# Antibody variants against a putative steroid delta-isomerase from Nitrospira

Target sequence: MTSENIPTVVAGYFTAIGEKDPDAWVACFAEQGTSYEPGAPAPLRGHVVLRQFLVEVLGAFEKIAMTQDHVFQSGNRVAVKFTGRGTGKNGRQVLFEGIDVFEINQAGKIQTMWGYWNPAALMAQLQA

Starting antibody Fv: VH: QVQLVQSGAEVKKPGASVKVSCKASGYDFTSATIHWVRQAPGQGLEWMGRIIPDNGVTKYAPRLQDRVTMTRDTSTSTVYMELSSLRSEDTAVYYCARGLLFFGGSFHYWGQGTTVTVSS VL: DVVMTQSPLSLPVTLGQPASISCKSSQSVVNDYGRTFLNWFQQRPGQSPRRLIYEVSNHDSGVPDRFSGSGSGTDFTLKISRVEAEDVGVYYCMQAFQYPLTFGQGTRLEIK

Predicted complex (target, then binder):
Amino acid sequence: MTSENIPTVVAGYFTAIGEKDPDAWVACFAEQGTSYEPGAPAPLRGHVVLRQFLVEVLGAFEKIAMTQDHVFQSGNRVAVKFTGRGTGKNGRQVLFEGIDVFEINQAGKIQTMWGYWNPAALMAQLQA
Amino acid sequence: QVQLVQSGAEVKKPGASVKVSCKASGYDFTSATIHWVRQAPGQGLEWMGRIIPDNGVTKYAPRLQDRVTMTRDTSTSTVYMELSSLRSEDTAVYYCARGLLFFGGSFHYWGQGTTVTVSS
Amino acid sequence: DVVMTQSPLSLPVTLGQPASISCKSSQSVVNDYGRTFLNWFQQRPGQSPRRLIYEVSNHDSGVPDRFSGSGSGTDFTLKISRVEAEDVGVYYCMQAFQYPLTFGQGTRLEIK
């Protein structure tokens, strides 16, 4: 398995998180791109809401690094098992993991993302 | 230490406006939303709206949307709530609270409250 | 609007005895992942509200173990296993599922 199996836009998605760059992150999505997140009551559609989602996540971290542990692709669909590591603003070391599934459109942008992770477990690590 | 510190009490006449401030400290001001909730004497809590400090985008309770305006000043980490065309039923304690769009709308931290009295 | 209905509205309790507060929503506050956007708040006399429980059953930091939240769908409960004097105040449920965000009417807990 080579390190080069990840579509560029998906690699950019995770790189933007680790660099704490919400503008680069939303640029990975189509203008009307949608993210389904377990922590949100409704799907996140469009760059304004998508950007705020990442800003909120990043605001809990002093440092964050994302590792793509396993990547599977079939056509325009990509599934990524990831691990997130970092230091919370509370000084605690944080470890979380999950799966993101991506649908890539013909322009090479993320049209749809489905997140599979546990917001409550992450919040428990970030709270005193 | 997350803190939300609000401006002092106000006494207003019907038809006037009031502008209440909420100064945030102890966290990255742009990383969370600020909500406004009011409590009339002897009554429960009513959500008024919220503002996203990073870009100023607002959402207001439908029954107040014609009279409420929320703004922010990122240089002072301060959010403002202005309520116009005041009526006696707007007499209440006004709270700001920190929330998140995600993670359940949080409301973990609240300001101390600002009493607004509307009387003839 | 999602209407949140609490019962009872007044709850006198003997120190050391349990207390139970019901909260019912007029519609589901559960997302497509099965996550429930229901929080509980305490307002002690003369103070701002304080969050106790988020997402039905999760404690905030510093919340005593005697508090517990439960429920699903539209029916939720806050329990205090042994009421202490510091628990006096008004308790609110709140849904954070859809705008406008809405609170229950409040339950006033008093020591008798």

The site combined a target loop around P38 to P41, a helix carrying R51, Q52, F53, E56 and V57, and the stretch from G115 to P119. In the starting design, heavy CDR-H3 residues L100 to F103 lay against the helix and reached the loop, while heavy D54 formed a salt bridge with target R51. Light CDR-L1 covered target Y36 to P41.

All structures and outcomes here came from computational prediction, not from an assay. Numbering is sequential along each chain, with no antibody scheme applied. Antibody residues are marked heavy or light, and all others belong to the target. Each variant was built from and compared with the incumbent, the best design so far.

## 1. Light 31 and 35

The light chain received N to F at position 31 and R to F at position 35. Light N31 had hydrogen-bonded to the backbone of P38 and A40 and rested on P41, whereas light R35 only grazed the target.

The variant ranked far lower than the start and had no reliable pose. Losing the asparagine's hydrogen bonds was a plausible cause, though the mutations were not separated.

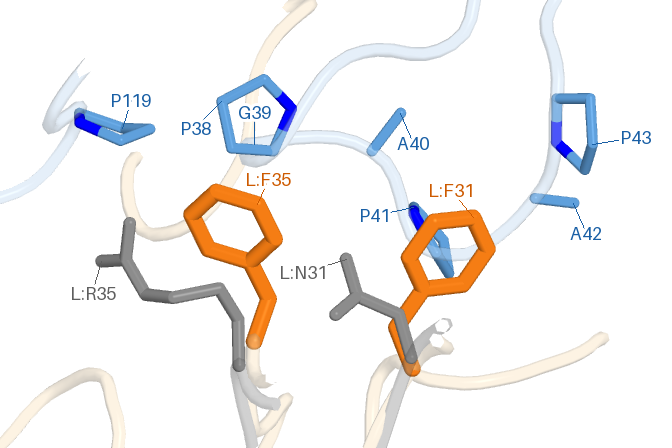
Light N31F and R35F are laid onto the earlier pose near target P38 to P43, with old side chains gray, new ones orange and target residues blue. Each close-up shows one of several predicted models, with close polar atoms joined by dashes; only those that persist from model to model count as bonds in the text.

## 2. Heavy 31 and 55

The heavy mutations were S to F at position 31 and N to D at position 55. The serine had brushed Q52, V55, E56 and G59, and the asparagine had just reached V48.

The modelled interaction became much weaker, and the antibody could not be placed with confidence. Added bulk or negative charge beside this helix may have been unwelcome.

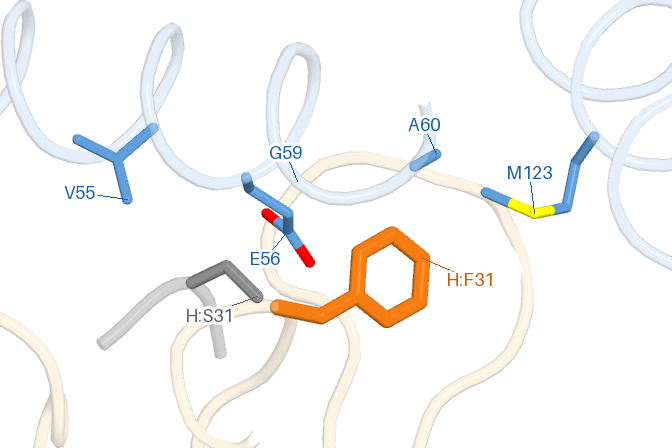
Heavy S31F is shown near target V55, E56 and G59.

## 3. Heavy 31 and 102, light 33 and 60

This variant combined heavy S to H at position 31 and F to K at position 102 with light Y to H at position 33 and D to Q at position 60. Heavy F102 had lain against A40, L44 and F53, and light Y33 against Y36, E37 and P38. The other two were peripheral.

It ranked far lower, with no dependable pose. A charged lysine in a hydrophobic patch was one likely contributor.

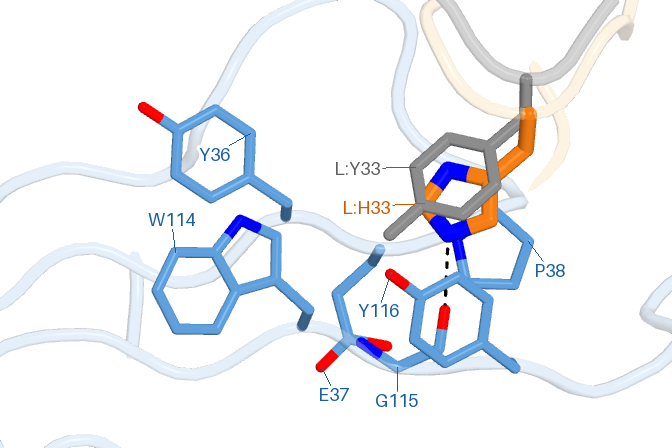
Light Y33H is shown among target Y36 to P38 and W114 to Y116.

## 4. Heavy 104 and light 33

Heavy G to Q at position 104 accompanied light Y to W at position 33. The glycine had skimmed G39, and the tyrosine had hydrogen-bonded to the backbone of Y36 and G115.

The pair was expected to reduce affinity. Heavy Q104 found no stable contact. Light W33 touched E37, P38 and Y116 and bonded to the E37 backbone instead, while light F37 lost G39. The larger ring may have shifted the loop's fit.

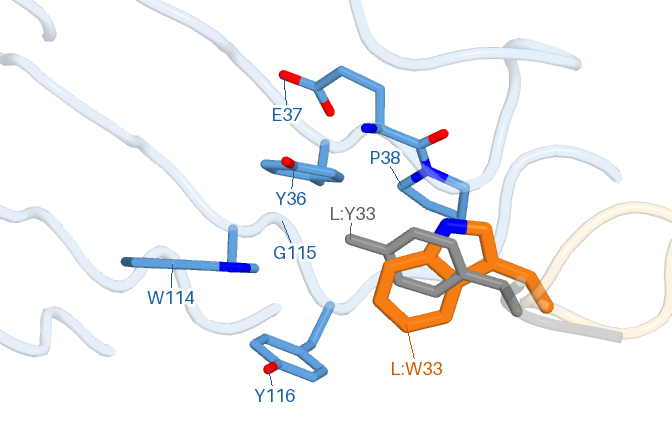
Light Y33W is shown beside target Y36, E37, P38 and Y116.

## 5. Heavy 104

The only mutation was heavy G to S at position 104, where glycine had made slight contact with G39.

The modelled interaction weakened. Serine made no lasting contact, heavy V57 gained V48, and light S61 lost its hydrogen bond to the A128 backbone. Glycine's flexibility may have suited this version of CDR-H3.

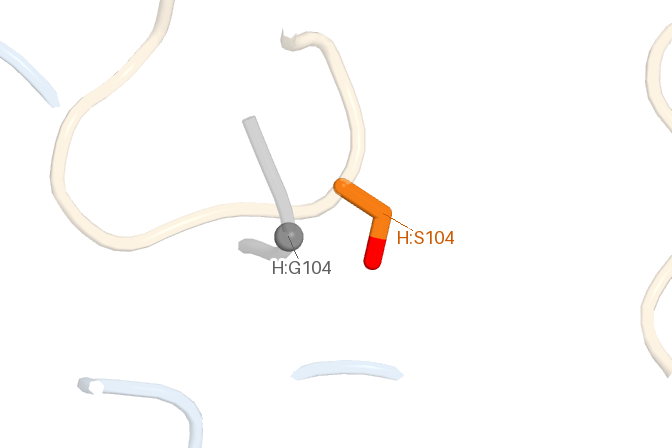
Heavy G104S is shown with no target residue close enough to draw.

## 6. Heavy 32 and 102

The heavy chain took A to T at position 32, which had grazed Q52, and F to S at position 102, which had contacted A40, L44 and F53.

This variant ranked lower. Heavy T32 stayed peripheral. Heavy S102 kept F53 and added a hydrogen bond to E56, but gave up A40 and L44. The polar bond probably could not repay the lost hydrophobic packing.

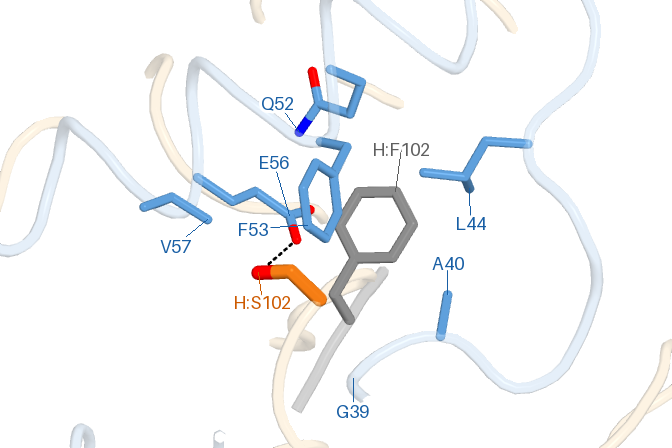
Heavy F102S is shown with target A40, L44, F53 and E56.

## 7. Heavy 54, 101 and 103, light 60

The mutations were heavy D to Y at position 54, L to G at position 101 and F to L at position 103, plus light D to A at position 60. Heavy D54 had paired with R51, heavy L101 had touched Q52 and E56, and heavy F103 had covered V57, W117 and P119. Light D60 scarcely reached Q127.

Predicted affinity fell sharply, and no reliable pose emerged. Removing a salt bridge and hydrophobic surface together could explain this.

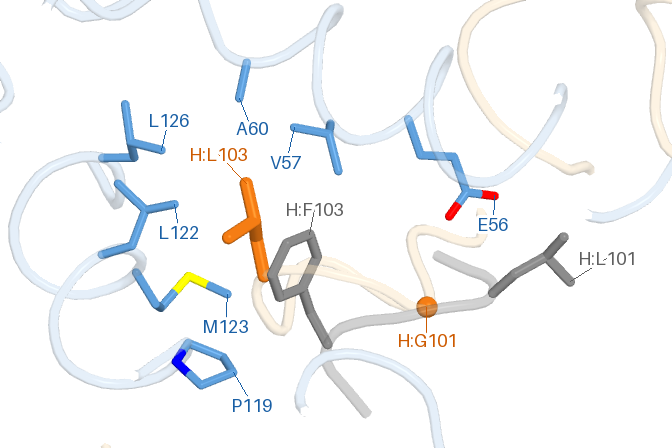
Heavy F103L and L101G are shown near target E56, V57, P119 and M123.

## 8. Heavy 55, 101 and 105, light 35

Heavy N to T at position 55, L to I at position 101 and G to L at position 105 came with light R to V at position 35. Of the old residues, only heavy L101 had been firmly engaged, on Q52 and E56.

The variant ranked higher and replaced the start as incumbent. Heavy L105 now reached M123, while the other new side chains made only glancing contact. The hydrophobic pairing of leucine with methionine was a plausible source of the gain, but was not tested alone.

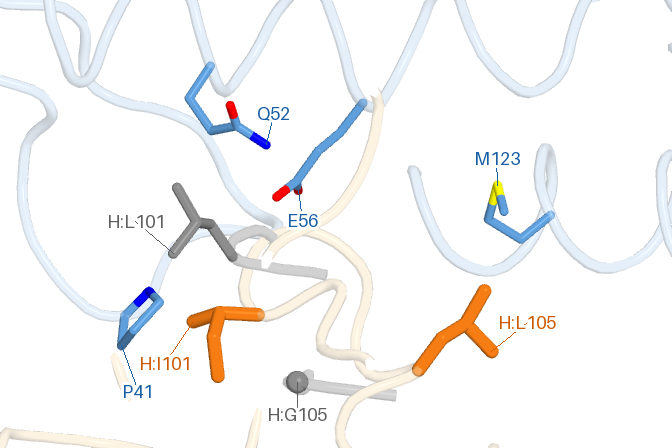
Heavy L101I and G105L are shown with target P41, Q52, E56 and M123.

## 9. Heavy 57 and 100, light 96 and 97

This variant carried heavy V to I at position 57 and L to Y at position 100, with light A to S at position 96 and F to L at position 97. The heavy residues had touched V48 and E56, respectively. Light F97 had rested on P41, which light A96 only brushed.

The ranking was essentially unchanged, so the incumbent stayed. Each replacement kept the same partner, suggesting some tolerance at these positions.

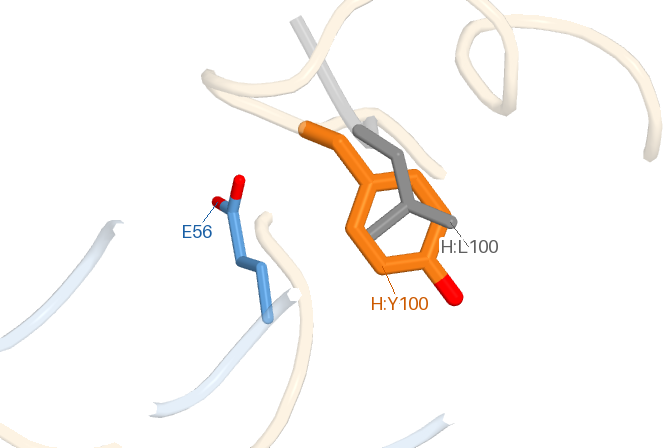
Heavy L100Y is shown beside target E56.

## 10. Heavy 103

Heavy F to L at position 103 was made alone. In the incumbent, this ring lay against E56, V57, W117, P119 and M123.

The modelled interaction grew stronger, and the mutation was kept. Leucine contacted P41 instead, and heavy I101 gained L44, so the smaller side chain seemed to let CDR-H3 settle differently. Variant 7 had included the same mutation, and its fall probably reflected the accompanying changes or the earlier background.

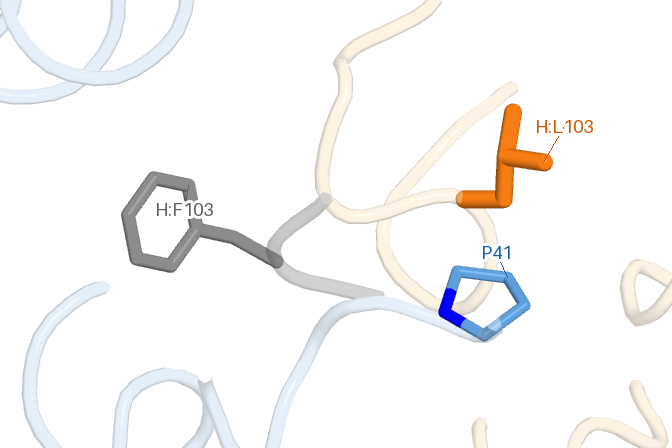
Heavy F103L is shown near target P41, with the old binder laid onto the new pose.

## 11. Light 33

Light Y to W at position 33 was tried by itself. Tyrosine had fitted against Y36 to P38, G115 and Y116, with hydrogen bonds to the Y36 and G115 backbone.

The variant ranked lower. Tryptophan kept Y36 to P38 but lost the bonds and the packing on G115 and Y116. As in variant 4, the double ring may have been too large.

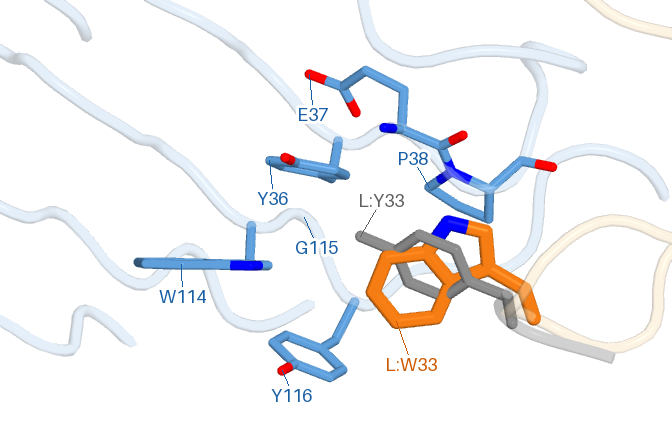
Light Y33W is shown with target Y36 to P38, G115 and Y116.

## 12. Heavy 57 and 104

The heavy mutations were V to I at position 57 and G to S at position 104. Neither old residue had a persistent target contact in the incumbent.

Together they were expected to enhance affinity, and both were carried forward. Neither new residue engaged the target, but heavy L105, H108 and Y109 gained contacts with Q127, while heavy I101 lost L44 and heavy F102 lost W117. The effect appeared indirect. Since the same serine had ranked lower in variant 5, its value may have depended on the remodelled loop or on heavy I57.

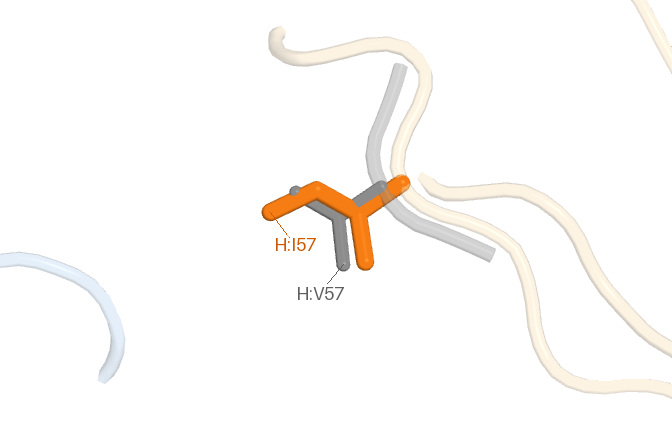
Heavy V57I is shown with no target residue within drawing distance.

## 13. Heavy 33 and light 33

Heavy T to S at position 33 was paired with light Y to F at position 33. The threonine had grazed E56, and the tyrosine still bonded to the Y36 and G115 backbone.

This variant ranked higher and became the incumbent. Heavy S33 remained marginal, and light F33 sat against Y36, E37, P38 and Y116 without those bonds. Ring fit apparently mattered more than the hydroxyl, although either mutation could have supplied the gain.

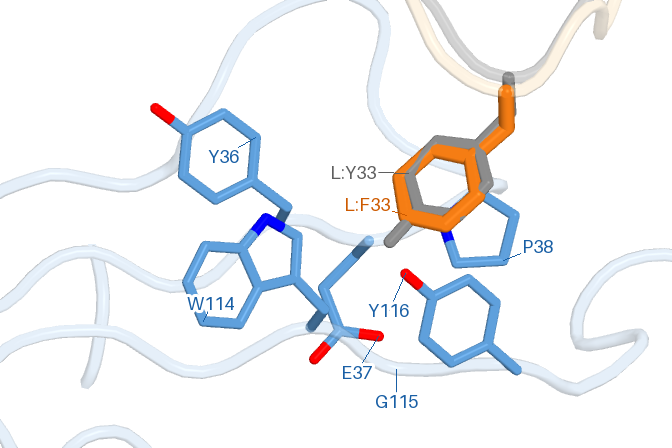
Light Y33F is shown among target Y36, E37, P38 and Y116.

## 14. Heavy 100 and 109, light 33 and 37

Heavy L to Y at position 100 and Y to N at position 109 joined light F to M at positions 33 and 37. Heavy L100 had contacted E56, and heavy Y109 had brushed Q127. The light rings had covered Y36 to P41 and Y116.

The modelled interaction got weaker. Heavy Y100 kept E56, and heavy N109 had no stable partner. Light M33 lost E37, and light M37 lost G39 and A40. Flexible methionines probably covered this loop less well than flat rings.

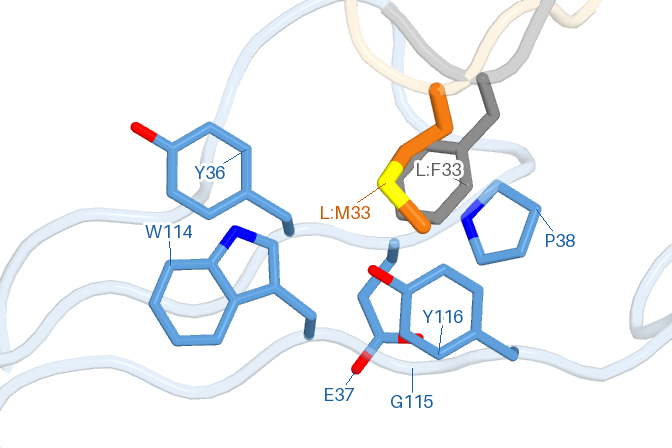
Light F33M is shown beside target Y36 to P38 and Y116.

## 15. Heavy 106 and light 32

The mutations were heavy S to P at position 106 and light D to I at position 32. Neither old residue had consistently touched the target.

The variant ranked lower. Light I32 gained Y36, but heavy S31 lost V55, and heavy I101 lost Q52 and F53. Proline may have constrained CDR-H3 and loosened its fit on the helix.

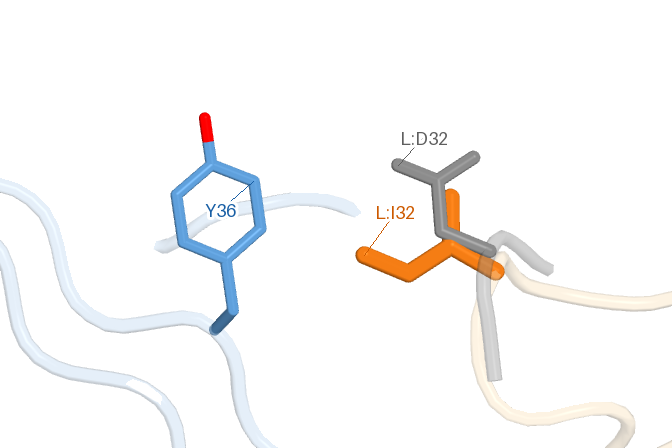
Light D32I is shown next to target Y36.

## 16. Heavy 102 and light 97

Heavy F to W at position 102 came with light F to K at position 97. Heavy F102 had nestled among G39, F53, V57, W117, P119 and M123, and light F97 lay on P41.

The pair was expected to reduce affinity greatly. Tryptophan lost M123, while lysine kept P41 and bonded to its backbone. Light R51 lost Q127, and light Y54 lost A120 and A124. Extra bulk or charge may have tilted the antibody off that helix.

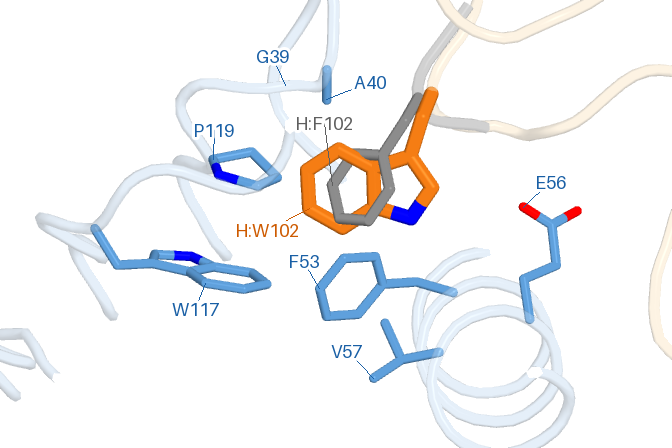
Heavy F102W is shown among target G39, F53, V57, W117 and P119.

## 17. Light 31 and 97

The light chain received N to M at position 31 and F to Y at position 97. Both old residues touched P41, and light N31 still bonded to the P38 and A40 backbone.

This variant ranked far lower. Light Y97 kept P41, but light M31 touched P38 and A40 without hydrogen bonds, and light F33 lost Y36 to P38. Together with variant 1, this suggested that the asparagine's amide anchored CDR-L1.

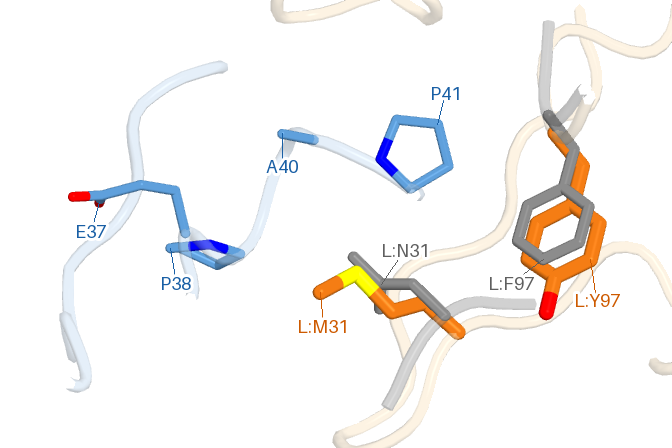
Light N31M and F97Y are shown with target E37, P38, A40 and P41.

## The resulting design

Variant 13 was the overall best, ranking far higher than the start with a confidently predicted interface. It carried heavy T33S, N55T, V57I, L101I, F103L, G104S and G105L, and light Y33F and R35V.

Final sequence: VH: QVQLVQSGAEVKKPGASVKVSCKASGYDFTSASIHWVRQAPGQGLEWMGRIIPDTGITKYAPRLQDRVTMTRDTSTSTVYMELSSLRSEDTAVYYCARGLIFLSLSFHYWGQGTTVTVSS VL: DVVMTQSPLSLPVTLGQPASISCKSSQSVVNDFGVTFLNWFQQRPGQSPRRLIYEVSNHDSGVPDRFSGSGSGTDFTLKISRVEAEDVGVYYCMQAFQYPLTFGQGTRLEIK

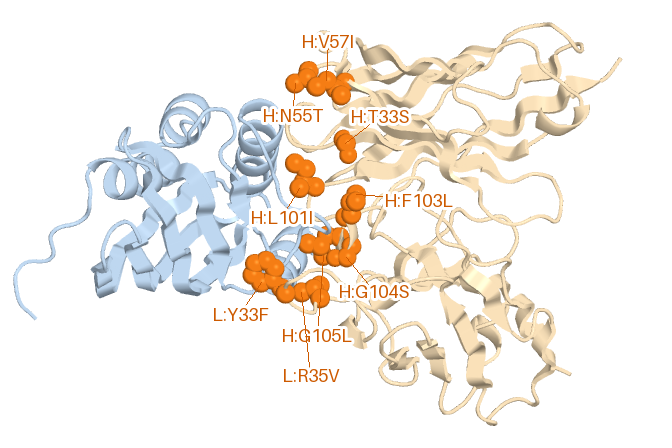
The final complex is shown with the target pale blue, the binder pale orange and side chains that differ from the start as orange spheres.

The predictions favored a hydrophobic CDR-H3 with well-matched side chain sizes. Phenylalanine at heavy 102 sat among F53, V57, W117 and P119, supported by aliphatic residues at heavy 101, 103 and 105 against the Q52 to E56 helix, P41 and M123, respectively. Heavy D54 retained its salt bridge with R51.

Along target Y36 to P41, they favored a small hydrogen-bonding amide at light 31 and single aromatic rings at light 33 and 37. They disfavored tryptophan at light 33. Less certainly, because these mutations came in combinations, they also argued against hydrophobic replacements for light N31, methionines in place of those rings, and serine, lysine or tryptophan at heavy 102.